The target is RsmD from Bacillota, an enzyme that methylates a guanine in 16S ribosomal RNA.

Target sequence: MRIVGGRHRSRLLTTSQGKGTRPTMDKVREALYDRLGQWVIGKAVLDLFAGSGSVALEGISRGMVEAVLVDGSASAIEIIQKNVDLLKETDVCKVLRMEATQALRYLKNKGHRFDLIYLDPPYGKVDLGRILTLIHHYDLLNDEGYIVVETLDEDSIPFGDFILEKKMTYGFTALHYLRRKNI

Starting binder, a 68-residue minibinder: MKFEKLLEKFYKTLPKKFKKKLKSILRFAKTGVSKELFIRYLKAMAKRAPKDFKKYLKKLLKLLKKLK

Backbone model:
């Protein structure tokens, strides 16, 4: 995996898989941040199933000012911390080893809100509807913010209390852009 | 360029302990963002900065806003 744009462009990130090129995953991250454009500058991201941290770290590279990177796996947290240290972004990145719903409660209690919430849950292991309900109930998304859900293209997702603005497809991967309902 | 030269001059005036933190901020400026977008970024960073670093970021913000 490689940072595609911003001040860390071309930096190679550590991943759990180690070897091999992942051009589809780089294309998906590029498409995400190309669509969001300059809007990300000065914004905060939550990566709730962070894995290697590549999505949040791309945002930091492109001018986001806060990233919270969550994963329940000790091995993923080790990789995330390595990548944060490699980029020297420890001042703006917070790494949390927590189960997703525990992390949402923790962030609510800290009064955190985010402009981008990225969800790439492990297949078949997470109740996405519950996650979306908690994000809404805990008021974790800023008014002009996005929740972006990464799935297989064939998957459908619940929207909960949010509106689907756009579904974008990249090979077998889809990104679902959710926004708050207008009040 | 006036904007980049101002940033380099400001960097030289910082205490050593803050030069590393400002380096990452200045690297973002070198990606080609406009002065106006860099001011947005810097305002957001200043909100989050520790009190002693924040005063230097606010000084830089004042200098950038005077630059035409």
């Amino acid at each position: 995996m490689r940072i595609v744009g911003g001040r860390h462009r071309s930096r190679l990130l550590t991943t759990s898989q180690g070897k091999g090129t992942r051009p589809t995953m780089d294309k998906v991250r590029e498409a995400l941040y190309d669509r969001l454009g300059q809007w990300v500058i000065g914004k905060a991201v939550l990566d709730l199933f962070a894995g290697s941290g590549s999505v949040a770290l791309e945002g930091i590279s492109r001018g986001m000012v806060e990233a919270v990177l969550v994963d329940g796996s000790a091995s993923a947290i080790e990789i995330i911390q390595k990548n944060v240290d490699l980029l020297k972004e420890t001042d703006v990145c917070k790494v949390l080893r927590m189960e997703a719903t525990q992390a949402l409660r923790y962030l609510k209690n800290k009064g955190h809100r985010f402009d981008l919430i990225y969800l790439d849950p492990p297949y078949g292991k997470v109740d996405l509807g519950r996650i979306l309900t908690l994000i809404h109930h805990y008021d974790l998304l800023n008014d002009e913010g996005y929740i972006v859900v990464e799935t297989l293209d064939e998957d459908s997702i619940p929207f909960g209390d949010f509106i689907l603005e756009k579904k974008m497809t990249y090979g077998f991967t889809a990104l679902h852009y959710l926004r708050r309902k207008n009040i | 360029m006036k904007f980049e030269k101002l940033l380099e001059k400001f960097y030289k005036t910082l205490p050593k302990k803050f030069k590393k933190k400002l380096k990452s901020i200045l690297r973002f400026a070198k990606t080609g963002v406009s002065k106006e977008l860099f001011i947005r970024y810097l305002k957001a960073m200043a909100k989050r900065a520790p009190k002693d670093f924040k005063k230097y970021l606010k000084k830089l913000l004042k200098l950038l806003k005077k630059l035409k």

The site is built largely from loops, with target residues Ile41, Gly63 and Val65 forming a nonpolar patch near the charged Arg7, Glu66, Glu89 and Asp91. The binder meets it with its second and third helices. All structures and outcomes here are computed, not measured, and may be mistaken.

## Trial 1: Positions 24 and 44

Where S24G and A44V are made, predicted affinity falls steeply. Binder Ser24 hydrogen-bonds to target Arg7 and Glu89, while binder Ala44 rests against target Gly42 and Val65. The variant cannot be placed reliably. Glycine removes the hydroxyl and valine may crowd a close fit, so either could be responsible.

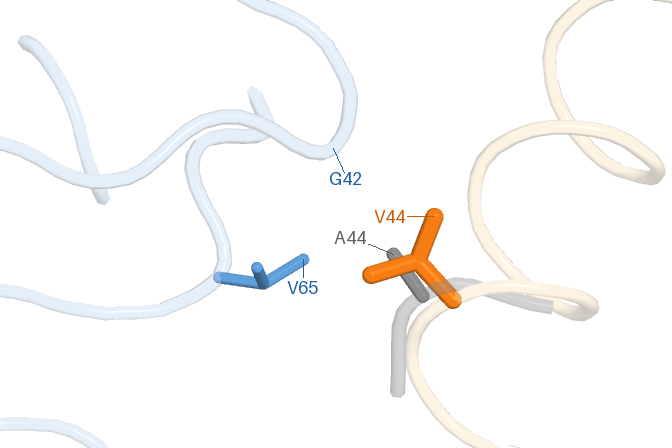
A44V beside target Gly42 and Val65, with the old side chain gray, the new one orange and target residues blue. These views use one predicted model apiece and draw its polar contacts as dashes; the text goes by what most predictions agree on, which may be fewer bonds.

## Trial 2: Position 66

Provided K66A is present, the binder's predicted hold stays about the same. Neither side chain makes lasting contact with the target from this spot on the fourth helix. The starting design remains the current lead.

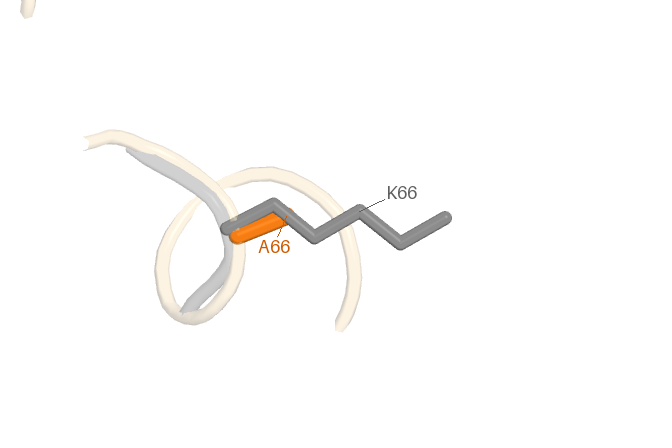
K66A, with no target residue near enough to draw.

## Trial 3: Positions 21, 24, 27 and 41

Introduce K21T, S24L, R27K and Y41E, and what you get is a large decline in predicted binding. In the current lead, binder Lys21 forms a salt bridge with target Asp91, and binder Ser24, Arg27 and Tyr41 hydrogen-bond to target Arg7. Tyr41 also covers target Gly63 and Val65, likely a poor setting for glutamate. No dependable binding arrangement emerges, and no single substitution can be blamed.

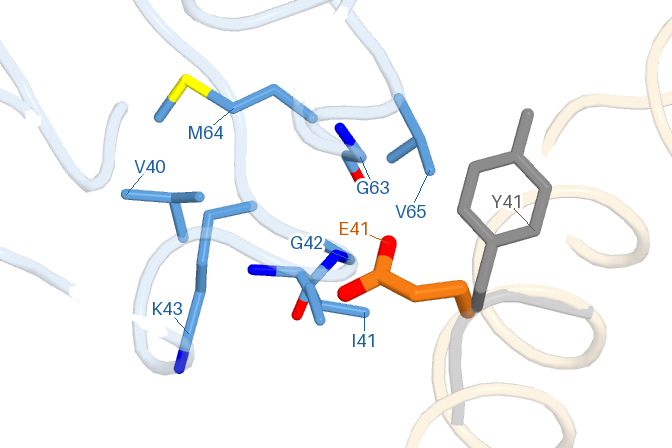
Y41E laid onto the earlier design's pose, near target Ile41, Gly63 and Val65.

## Trial 4: Positions 21, 27, 37 and 45

With K21R, R27A, L37D and M45L, modelled affinity climbs. Binder Arg21 keeps the salt bridge to target Asp91 and now also leans against it. Binder Asp37 hydrogen-bonds to target Gln38, which leucine's side chain cannot do.

There are losses too: binder Ala27 gives up the bond to the backbone of target Arg7, and binder Leu45 keeps target Val65 but not Val92. Elsewhere, binder Phe28 gains contact with Arg7. The four substitutions go forward together as the current lead.

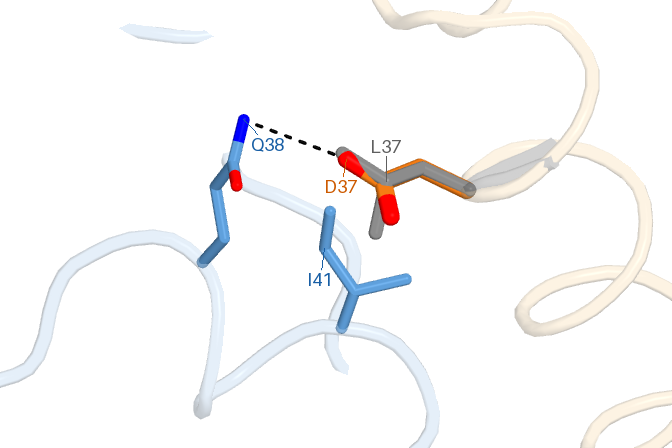
L37D beside target Gln38 and Ile41.

## Trial 5: Positions 3, 27, 40 and 45

Given F3W, A27R, R40I and L45I, the binder's hold is expected to loosen. Binder Trp3 stays off the interface, while binder Ile40 and Ile45 touch target Ile41 and Val65 as their predecessors do. Binder Arg27 regains its bond to the backbone of target Arg7, but binder Phe28 loses touch with that arginine. Restoring a hydrogen bond evidently does not guarantee a better design, and the set is dropped.

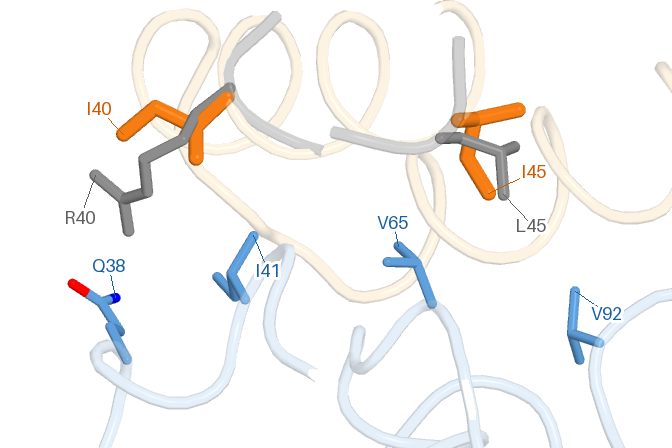
R40I and L45I with target Gln38, Ile41, Val65 and Val92.

## Trial 6: Position 37

Introduce D37N and you get no real shift in predicted binding. Like aspartate, the binder's asparagine hydrogen-bonds to target Gln38 and lies against target Ile41, so the charge seems unnecessary. The current lead keeps Asp37.

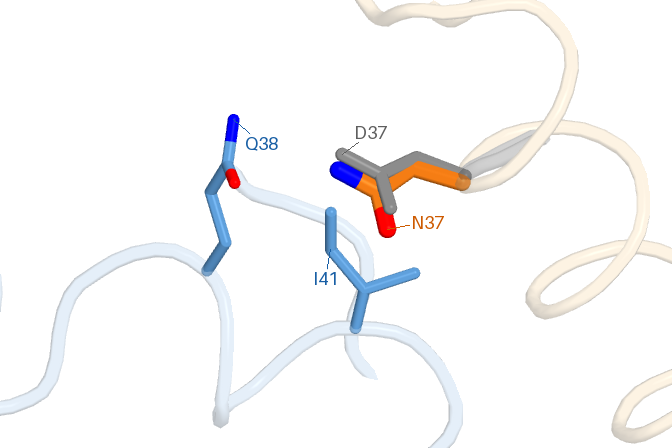
D37N next to target Gln38 and Ile41.

## Trial 7: Position 65

Where K65E is made, computed affinity is preserved. This fourth-helix position has no steady partner on the target with either charge, and the current lead stands.

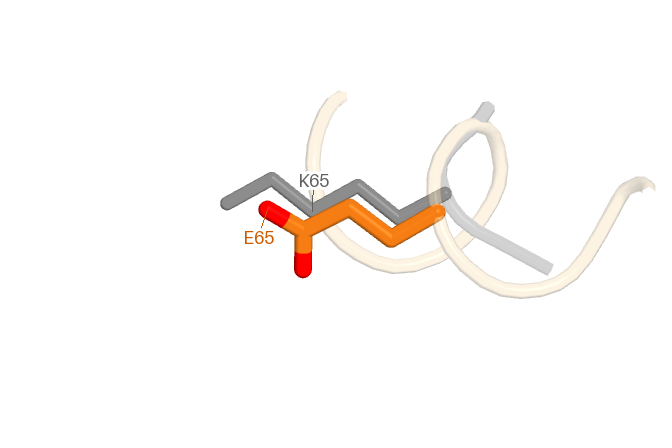
K65E, with no target residue within drawing range.

## Trial 8: Position 20

Provided K20E is present, the modelled grip holds. Binder Lys20 only grazes target Lys88, whereas glutamate forms a salt bridge with it. The pairing brings no clear benefit, perhaps because water competes for both charges, and it is not kept.

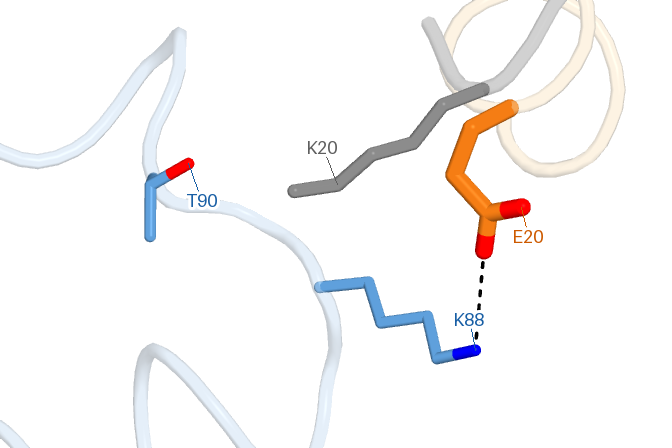
K20E near target Lys88 and Thr90.

## Trial 9: Positions 28 and 37

Introduce F28Y and D37N, and the result is a decline in predicted binding. Binder Phe28 nestles among target Arg7, Ile41, Arg62 and Gly63. Tyrosine adds a hydrogen bond to the Arg62 backbone but loses Arg7 and Ile41. Since D37N alone is neutral on this same design, the extra hydroxyl is the likely cause, perhaps by shifting the ring. The pair is set aside.

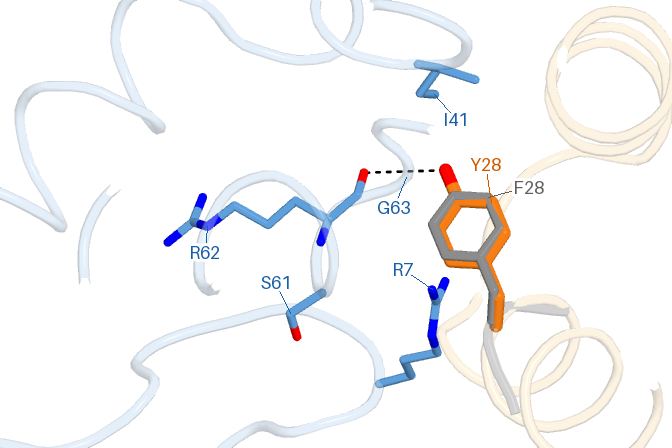
F28Y among target Arg7, Ile41, Arg62 and Gly63.

## Trial 10: Positions 20 and 27

Where K20Q and A27N are made, predicted affinity rises. Binder Gln20 settles against target Lys88 without the original lysine's like charge, while binder Asn27 only brushes target Arg7, which alanine packs against. The closer fit at Lys88 may help, but neither substitution is tested alone. Both enter the current lead.

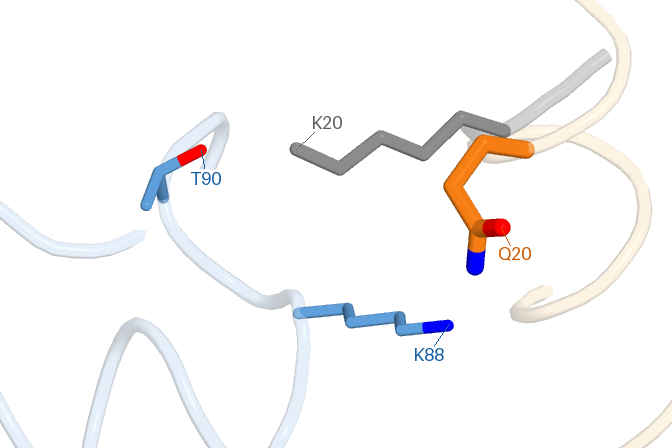
K20Q near target Lys88 and Thr90.

## Trial 11: Positions 14, 37 and 67

Provided L14A, D37N and L67H are present, the binder's hold is expected to tighten. Binder positions 14 and 67 sit in loops with no lasting target contact, before or after. In the current lead, binder Asp37 no longer bonds to target Gln38, and asparagine restores that link. D37N is neutral in trial 6, however, so the credit is uncertain. All three carry forward.

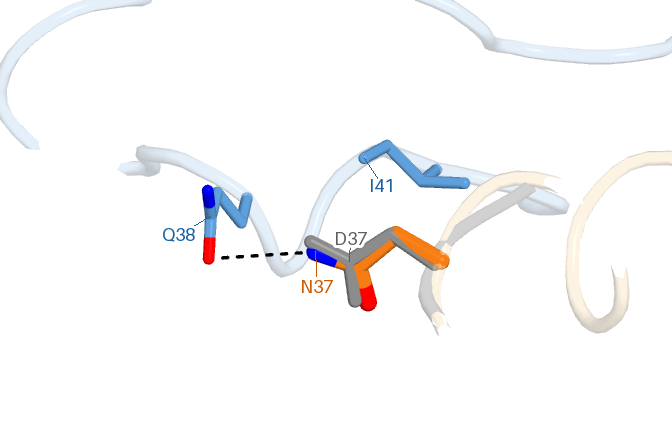
D37N with target Gln38 and Ile41.

## Trial 12: Position 53

Introduce F53L and you get an improvement in predicted binding. Neither residue steadily touches the target from the fourth helix, and binder Arg21 even loses its packing against target Asp91. The contacts do not explain the gain, though the binder's own helices may fit together better. This becomes the current lead.

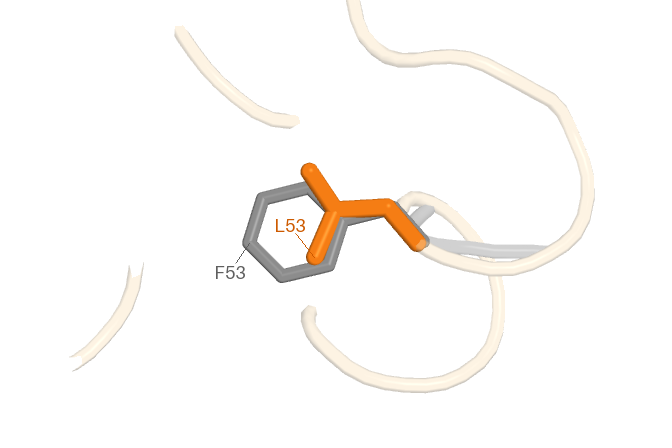
F53L, with no target residue close enough to show.

## Trial 13: Positions 25 and 48

With I25V and R48M, computed affinity slips. Binder Met48 still lies along target Val65 and Glu66 and reaches Val92, but cannot keep arginine's salt bridge to Glu66. Binder Val25 loses isoleucine's faint touch on target Arg7. That arginine also loses its contacts with binder Tyr41 and a backbone hydrogen bond with binder Ser24. Either substitution could be at fault, and neither is kept.

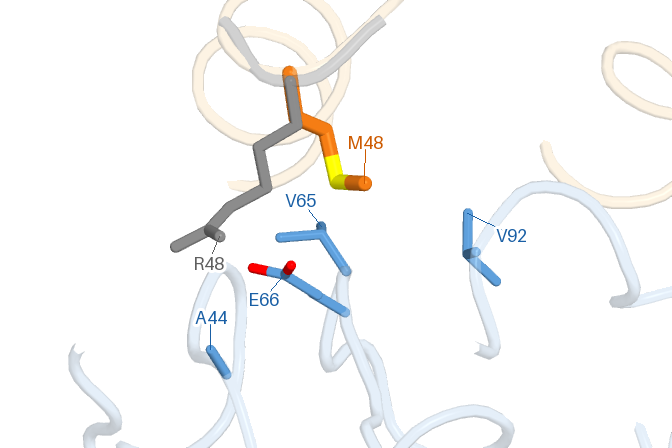
R48M near target Val65, Glu66 and Val92.

## Trial 14: Position 8

Given E8K, the predicted hold is essentially unchanged. This first-helix position does not engage the target with either charge, and the current lead stays.

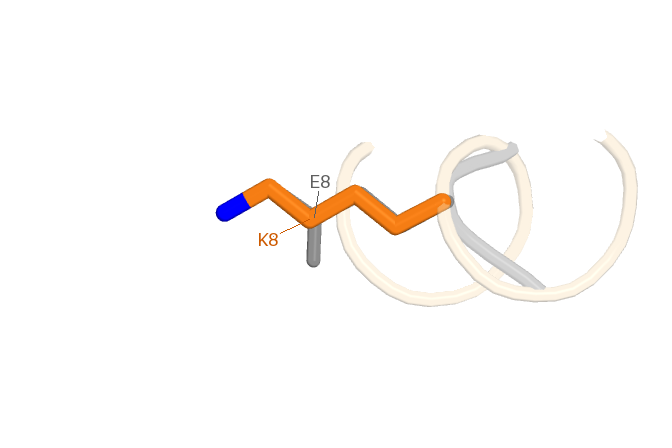
E8K, with no target residue nearby to draw.

## Trial 15: Positions 27 and 40

Introduce N27D and R40L, and modelled binding hardly moves. Binder Asp27 skims target Arg7 just as asparagine does. Binder Leu40 surrenders arginine's hydrogen bonds to the backbone of target Gln38 and Ile41, which suggests they are dispensable here. The current lead is retained.

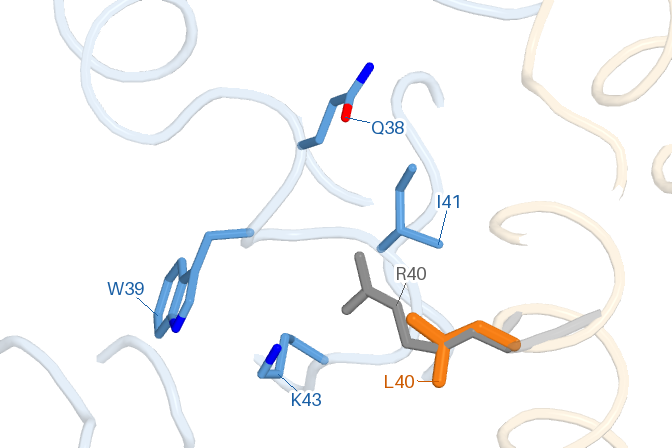
R40L near target Gln38 and Ile41.

## Trial 16: Positions 20, 28 and 33

Where Q20R, F28E and V33F are made, predicted affinity drops sharply. Binder Arg20 still touches target Lys88, and binder Phe33, in a loop, meets target Ile41 more fully than valine. Binder Glu28 forms a salt bridge with target Arg7 but abandons Ile41, Arg62 and Gly63, while binder Ser24 loses hydrogen bonds to Arg7 and Glu89. Losing the ring is a plausible cause, in keeping with trial 9, though it is not isolated.

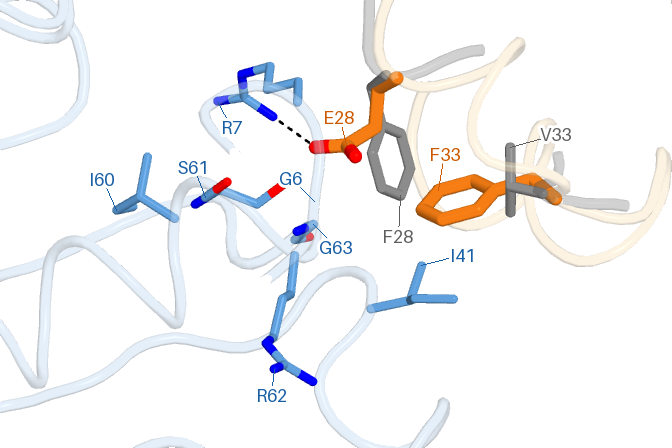
F28E and V33F with target Arg7, Ile41, Arg62 and Gly63.

## What this target wants

The best design comes from trial 12 and is predicted to bind far better than the start, with a confidently modelled interface. It carries L14A, K20Q, K21R, R27N, L37N, M45L, F53L and L67H.

Final sequence: MKFEKLLEKFYKTAPKKFKQRLKSILNFAKTGVSKENFIRYLKALAKRAPKDLKKYLKKLLKLLKKHK

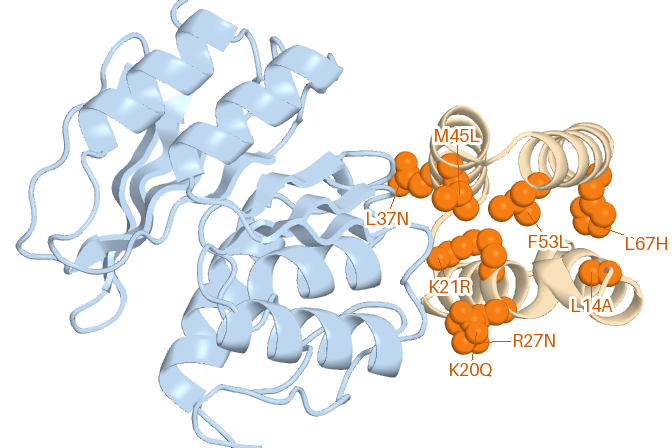
The final complex, target pale blue and binder pale orange, with side chains that differ from the start as orange spheres.

The predictions favor a nonpolar center: binder Phe28 against target Arg7, Ile41, Arg62 and Gly63, with binder Tyr41, a small Ala44 and Leu45 around target Val65. Target Arg7 is held by hydrogen bonds from binder Ser24 and Tyr41 and by packing from binder Thr31.

Around that center, they favor binder Arg21 facing target Glu89 and Asp91, binder Arg48 facing target Glu66, a neutral Gln20 beside target Lys88, and a short polar residue at binder position 37 for target Gln38. Several of these preferences rest on grouped substitutions. Binder positions 27 and 40 appear more forgiving, and charge at 8, 65 and 66 matters little.

The models argue against adding a hydroxyl or charge at binder position 28 and, less directly, against replacing Ser24, Tyr41, Ala44 or Arg48. Above all, they discourage trading a well-seated ring for an extra hydrogen bond or salt bridge.